How does a binder hold on to a surface where a small hydrophobic patch lies among charged side chains and exposed backbone? Covering the patch sheds water, but every polar group buried along the way needs a new partner. That is the problem this site on dTTP/UTP pyrophosphatase from Pseudomonadota poses for a nanobody. All structures and binding effects here are computed predictions, not laboratory measurements.

Target: MSSSKGALISNFLRSDGPRRESLREEAARLKPTSRRTGLRPRLVLASASPRRLTLLGQAGIEPDGLRPASIDETPKRGEMPRSLVSRLARAKAETARDQIANDKDLADAFVLAADTIVAVGRRILVKPRFVEEAAESLQLLSGRNHRVLTGICLITPDDRVRMKIVDTRVRFKRLSKEEIEAYIASREWRGKAGGYAIQGLAGCFVQKINGSYTNVVGLPLTEVVAMLLGDGYPIHFNWLKLGEADPSS

Starting nanobody: EVQLVESGGGLVQPGRSLTLSCAASGFTFRNYLMTWYRQAPGKQRELVAFIVLHATNYADSVKGRFTISRDNAKNSIYLQMNSLRPEDTALYYCAANNNDNGWLAEDADYWGQGTQVTVSS

Numbering runs sequentially along each chain, without an antibody scheme, and residues belong to the binder unless marked as the target's. Initially, the CDR2 region covers target Ala48, Pro50, Leu53, Leu66 and Pro68, while CDR3 reaches toward several arginines. Each round mutates the parent sequence, meaning the best design so far.

## Round 1: CDR1 and CDR2

Problem: What happens with L33M in CDR1 and N57A in CDR2?

Solution: A large predicted loss. Ala57 cannot make Asn57's hydrogen bond to the backbone of target Leu66, and residue 33 moves from target Ala48 to target Pro50. The pose shifts, and other CDR2 packing loosens.

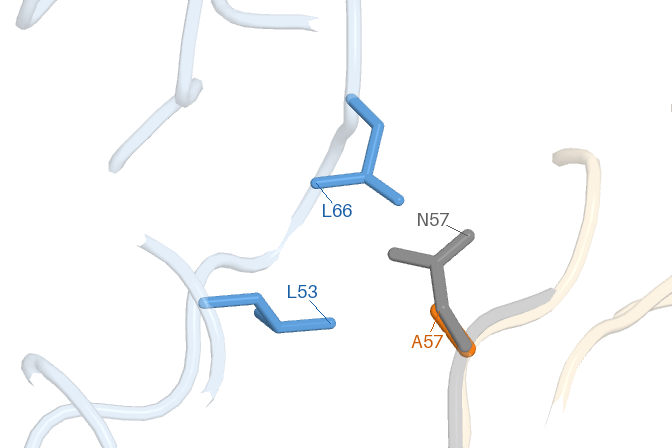
N57A near target Leu53 and Leu66, with the old binder overlaid on the new pose (old side chain gray, new orange, target blue). The close-ups each come from a single predicted structure, whose polar contacts are dashed; the text follows the consensus of the predictions, so the two can differ.

## Round 2: Larger hydrophobes

Problem: Does CDR2 benefit from F50W and V52M?

Solution: Predicted binding is sharply reduced. Met52 keeps valine's partners, but where Phe50 touched target Ala48, Leu66 and Pro68, tryptophan retains only the leucine. The larger ring may fit the patch poorly.

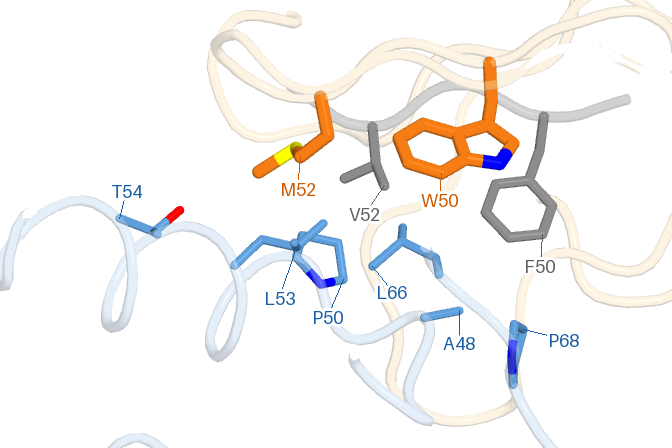
F50W and V52M with target Ala48, Pro50, Leu53, Leu66 and Pro68.

## Round 3: Methionine and threonine

Problem: How about F50M with N57T?

Solution: The pair comes out behind in the prediction. Both positions keep their contacts, which leaves the loss largely unexplained, although the pose shifts and Trp103 leaves target Ala69.

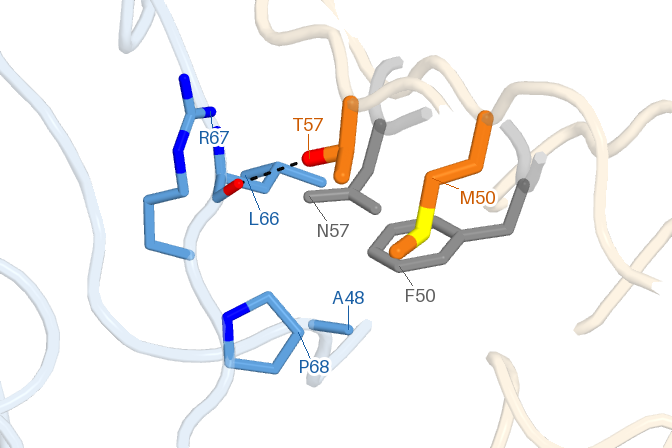
F50M and N57T with target Ala48, Leu66, Arg67 and Pro68.

## Round 4: Lysine and threonine

Problem: What if N57T comes with A55K, also in CDR2?

Solution: The predicted effect is positive, and both mutations enter the parent sequence. Ala55 touched only target Leu66. Lysine adds packing against target Leu53, a salt bridge to target Glu62 and a hydrogen bond to the backbone of target Pro63. Position 57 loses its hydrogen bond in the shifted pose, so lysine is the likelier contributor, though it is not tested alone.

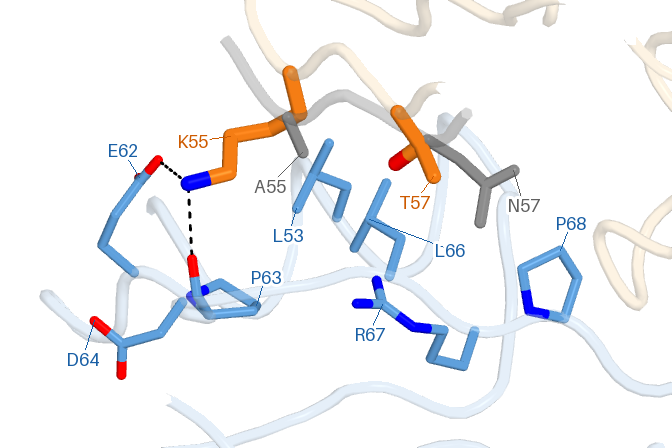
A55K and N57T with target Leu53, Glu62, Pro63, Leu66 and Arg67.

## Round 5: Positions 57 and 102

Problem: Does added bulk from T57Y in CDR2 and G102M in CDR3 matter?

Solution: Predicted binding is essentially unchanged, so neither is kept. Tyr57 rests against target Arg67, which threonine only grazed, while Met102, like glycine, hardly reaches the target.

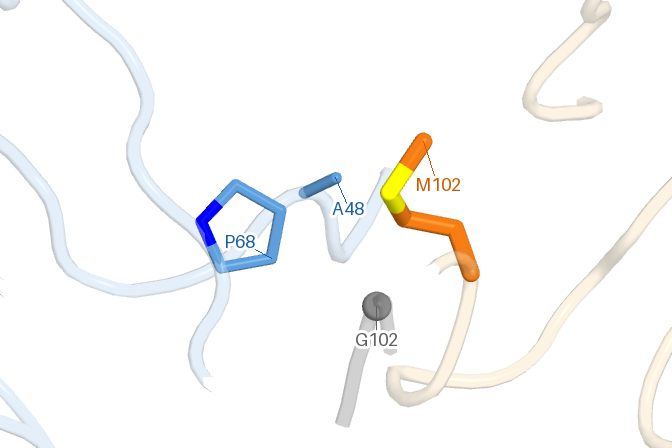
G102M near target Ala48 and Pro68, with the old binder overlaid on the new pose.

## Round 6: Lysine and proline

Problem: What follows from L53K in CDR2 and N98P in CDR3?

Solution: The variant falls far behind in the prediction, and it cannot be placed reliably on the target. Binder Leu53 had touched target Leu53 and Thr54, and Asn98 had bonded to target Arg51 through both backbone and side chain. Proline may distort the loop, but either mutation could be responsible.

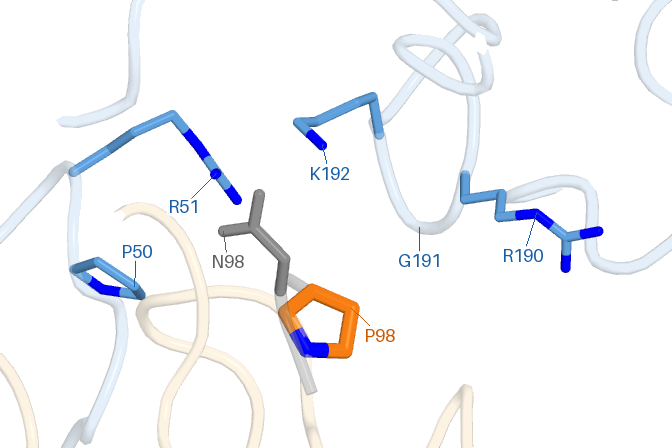
N98P, overlaid on the earlier pose, near target Pro50, Arg51 and Lys192.

## Round 7: Moving a charge

Problem: How does CDR3 respond to N101D and D107Y?

Solution: With a predicted gain, and both are carried forward. Tyr107 lies against target Arg129, which aspartate only brushed in the parent sequence; aromatic rings often suit arginine's flat, charged end. Asp101 is harder to explain, since it gives up hydrogen bonds to target Arg52 and Thr116 and sits near the like charge of target Glu73.

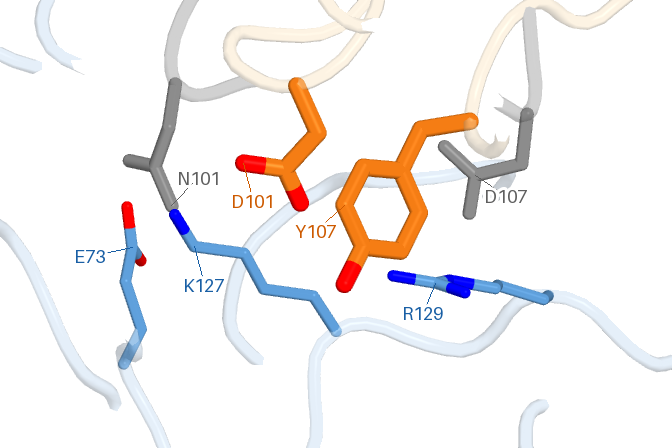
N101D and D107Y near target Glu73, Lys127 and Arg129, with the old binder overlaid on the new pose.

## Round 8: Across two loops

Problem: What do K55A, T57F, W103F and Y107D do together?

Solution: The predicted effect is strongly negative. Ala55 loses lysine's polar links, Phe103 lets go of target Pro68 and Ala69, and Asp107 leaves target Arg129. Position 57 stays marginal. The blame cannot be divided among them.

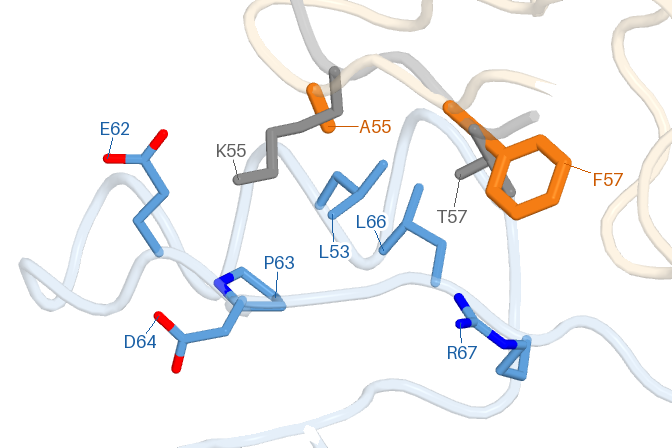
K55A and T57F with target Leu53, Glu62, Pro63, Leu66 and Arg67.

## Round 9: Glycine and arginine

Problem: Where do N99G and L104R in CDR3 leave the design?

Solution: Ahead in the prediction, making it the parent sequence. Arg104 keeps leucine's contact with target Ser70 and adds a hydrogen bond to the backbone of target Ile71. Gly99 gives up close packing on target Gly191, but its flexibility may help Asp100 form a new salt bridge with target Lys127.

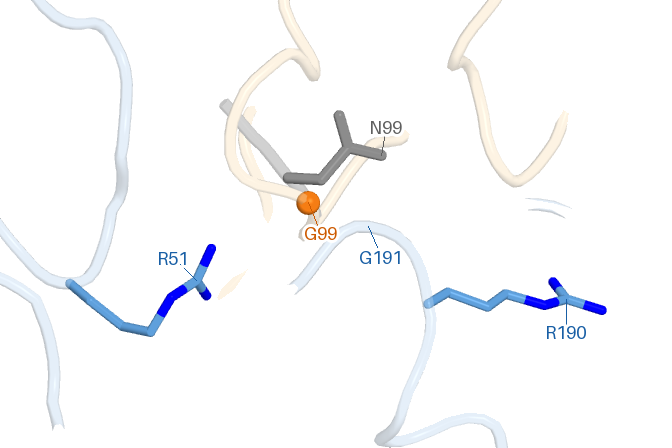
N99G with target Arg51, Arg190 and Gly191.

## Round 10: Polar substitutions

Problem: What comes of N31E, L53Q, H54K and N97S, spread over all three CDRs?

Solution: Predicted binding is improved, and all four stay. Gln53 preserves the packing on target Leu53 while hydrogen bonding to target Thr54 and the backbone of target Pro50. That plausibly explains the gain, as the other three have little or no contact before or after, but none is isolated. Asp100 loses its bridge to target Lys127.

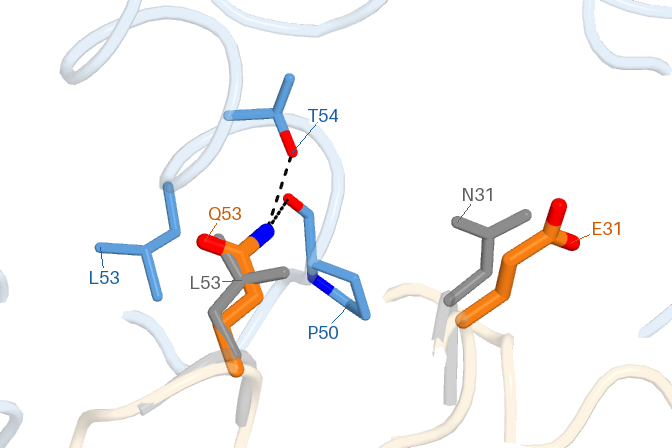
L53Q and N31E with target Pro50, Leu53 and Thr54.

## Round 11: Valine and glutamate

Problem: How do Q53V and D100E fare?

Solution: They bring a predicted loss. Valine still touches target Leu53 but lacks glutamine's hydrogen bonds. Glu100 trades aspartate's links to target Arg51 and Gly191 for salt bridges with target Arg52, Lys92 and Lys127. Repulsion from nearby target Glu73 and Asp115 may offset those bridges.

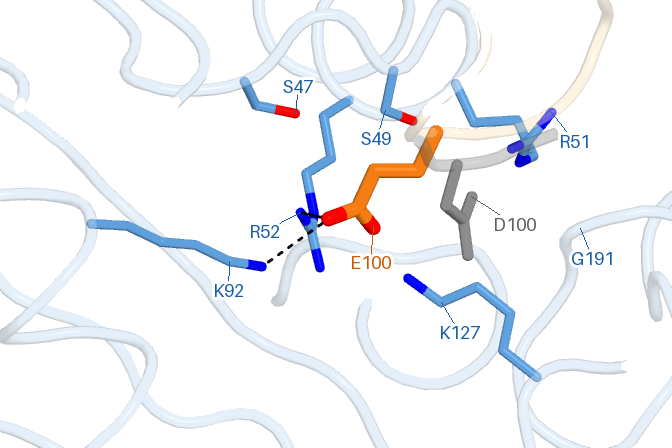
D100E with target Ser49, Arg51, Arg52, Lys92, Lys127 and Gly191.

## Round 12: Reshaping CDR3

Problem: What is the effect of G99L, D101F, Y107W and Y110Q?

Solution: Predicted binding drops steeply. Leu99 settles against target Gly191, but Phe101 replaces a salt bridge to target Lys127 with simple packing. Trp107 only skims target Arg129, and Gln110 loses tyrosine's hydrogen bonds to target Arg187 and Arg190.

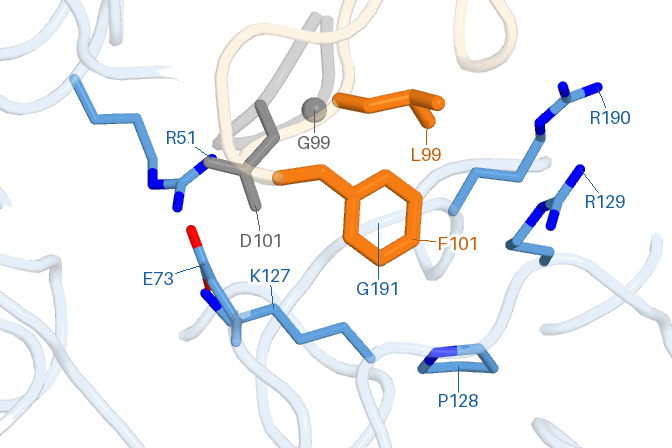
D101F and G99L with target Arg51, Glu73, Lys127 and Gly191.

## Round 13: Asparagine and aspartate

Problem: Do T57N and N98D change anything?

Solution: The prediction is about level, and the parent sequence stands. Either residue at 57 now bonds to the backbone of target Leu66. Asp98 gains a salt bridge to target Lys192 but sheds hydrogen bonds to that lysine and target Arg51, perhaps an even trade.

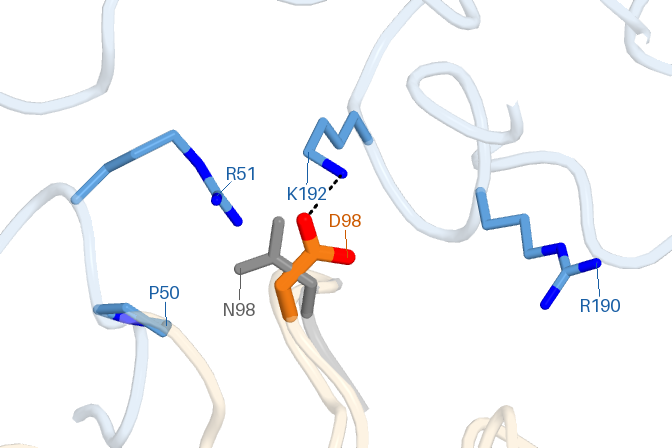
N98D with target Pro50, Arg51, Arg190 and Lys192.

## Round 14: Earlier residues

Problem: What if K55A, S97N, D101N and Y107D restore their starting residues?

Solution: The predicted loss is large. The salt bridges from Lys55 to target Glu62 and from Asp101 to target Lys127 vanish, along with Tyr107's packing on target Arg129. Position 97 has no stable contact either way.

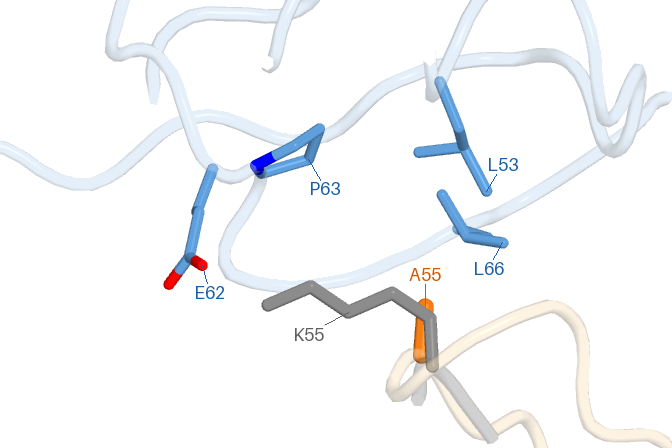
K55A with target Leu53, Glu62, Pro63 and Leu66.

## Round 15: Shorter side chains

Problem: How does the design handle Q53D, K55A, R104G and Y107D?

Solution: It comes out far behind in the prediction. Asp53 loses glutamine's hydrogen bonds, Ala55 keeps only target Leu66, and Asp107 scarcely meets target Arg129. Gly104 removes the salt bridge that arginine makes with target Glu73 in the parent sequence, and the pose moves.

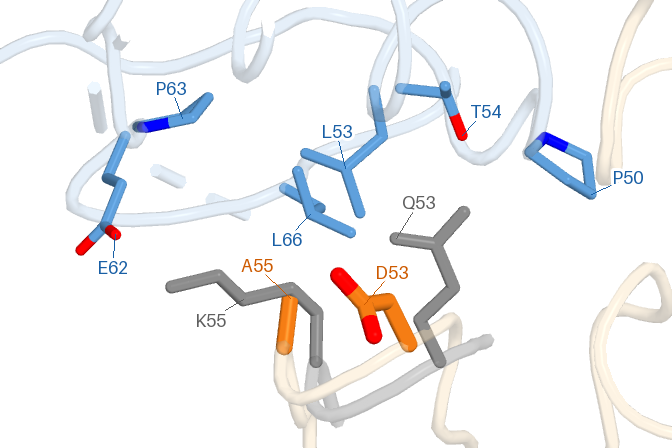
K55A and Q53D with target Pro50, Leu53, Thr54, Glu62 and Leu66.

## Round 16: Positions 101 and 104

Problem: Can tyrosines replace charges, through D101Y and R104Y?

Solution: Predicted binding is greatly reduced. Tyr101 leans on target Lys127, while Tyr104 touches target Ser70 and bonds to the backbone of target Ala69. These contacts apparently do not repay the lost salt bridges to target Lys127 and Glu73.

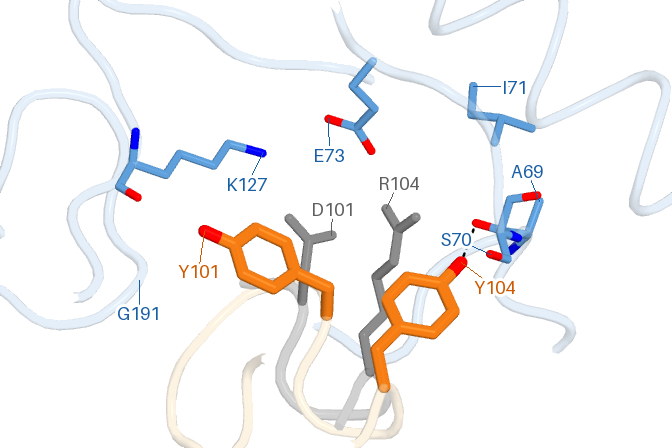
R104Y and D101Y with target Ala69, Ser70, Glu73 and Lys127.

## Round 17: Positions 98 and 103

Problem: And what about N98Y with W103Y?

Solution: The predicted effect is heavily negative. Tyr98 exchanges hydrogen bonds to target Arg51 and Lys192 for packing alone. Tyr103 keeps target Ala48 and Pro68 but misses target Ala69 and Ser70, which the broader tryptophan covered.

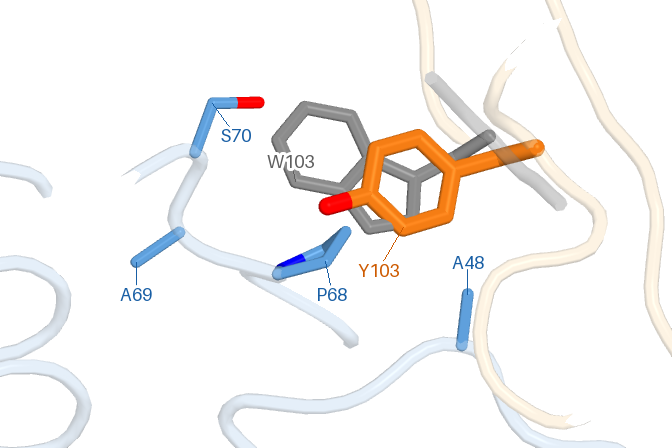
W103Y with target Ala48, Pro68, Ala69 and Ser70.

## What this target wants

The best design is the one from round 10, far ahead of the start in the prediction and with a confidently modelled interface. It carries N31E, L53Q, H54K, A55K, N57T, N97S, N99G, N101D, L104R and D107Y.

Final sequence: EVQLVESGGGLVQPGRSLTLSCAASGFTFREYLMTWYRQAPGKQRELVAFIVQKKTTYADSVKGRFTISRDNAKNSIYLQMNSLRPEDTALYYCAASNGDDGWRAEYADYWGQGTQVTVSS

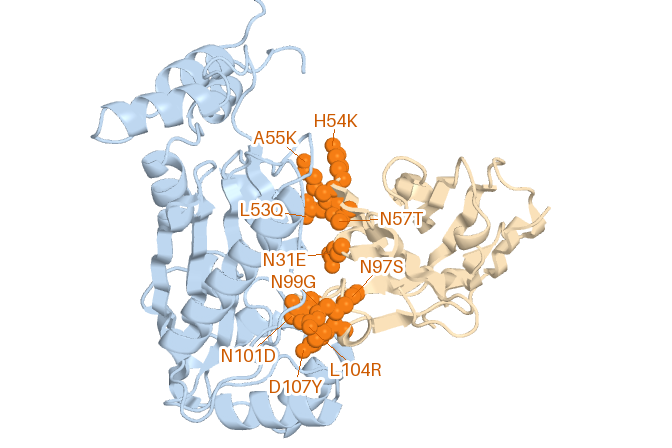
The final complex, with the target pale blue, the binder pale orange and side chains that differ from the start as orange spheres.

Because mutations come in groups, the preferences of single positions are inferences. Over the hydrophobic patch, the predictions favor keeping Phe50, Val52 and Trp103. At its rim, they favor long side chains that pack with their stems and bond with their tips: Gln53 toward target Thr54, and Lys55 toward target Glu62. Position 57 appears more tolerant.

In CDR3, they favor compact residues at 98 to 100 near target Arg51, Asp101 facing target Lys127, Arg104 facing target Glu73, and tyrosines at 107 and 110 beside the target's arginines. They disfavor trimming the long rim residues, swapping paired charges for aromatic rings, and assuming that one aromatic residue can stand in for another.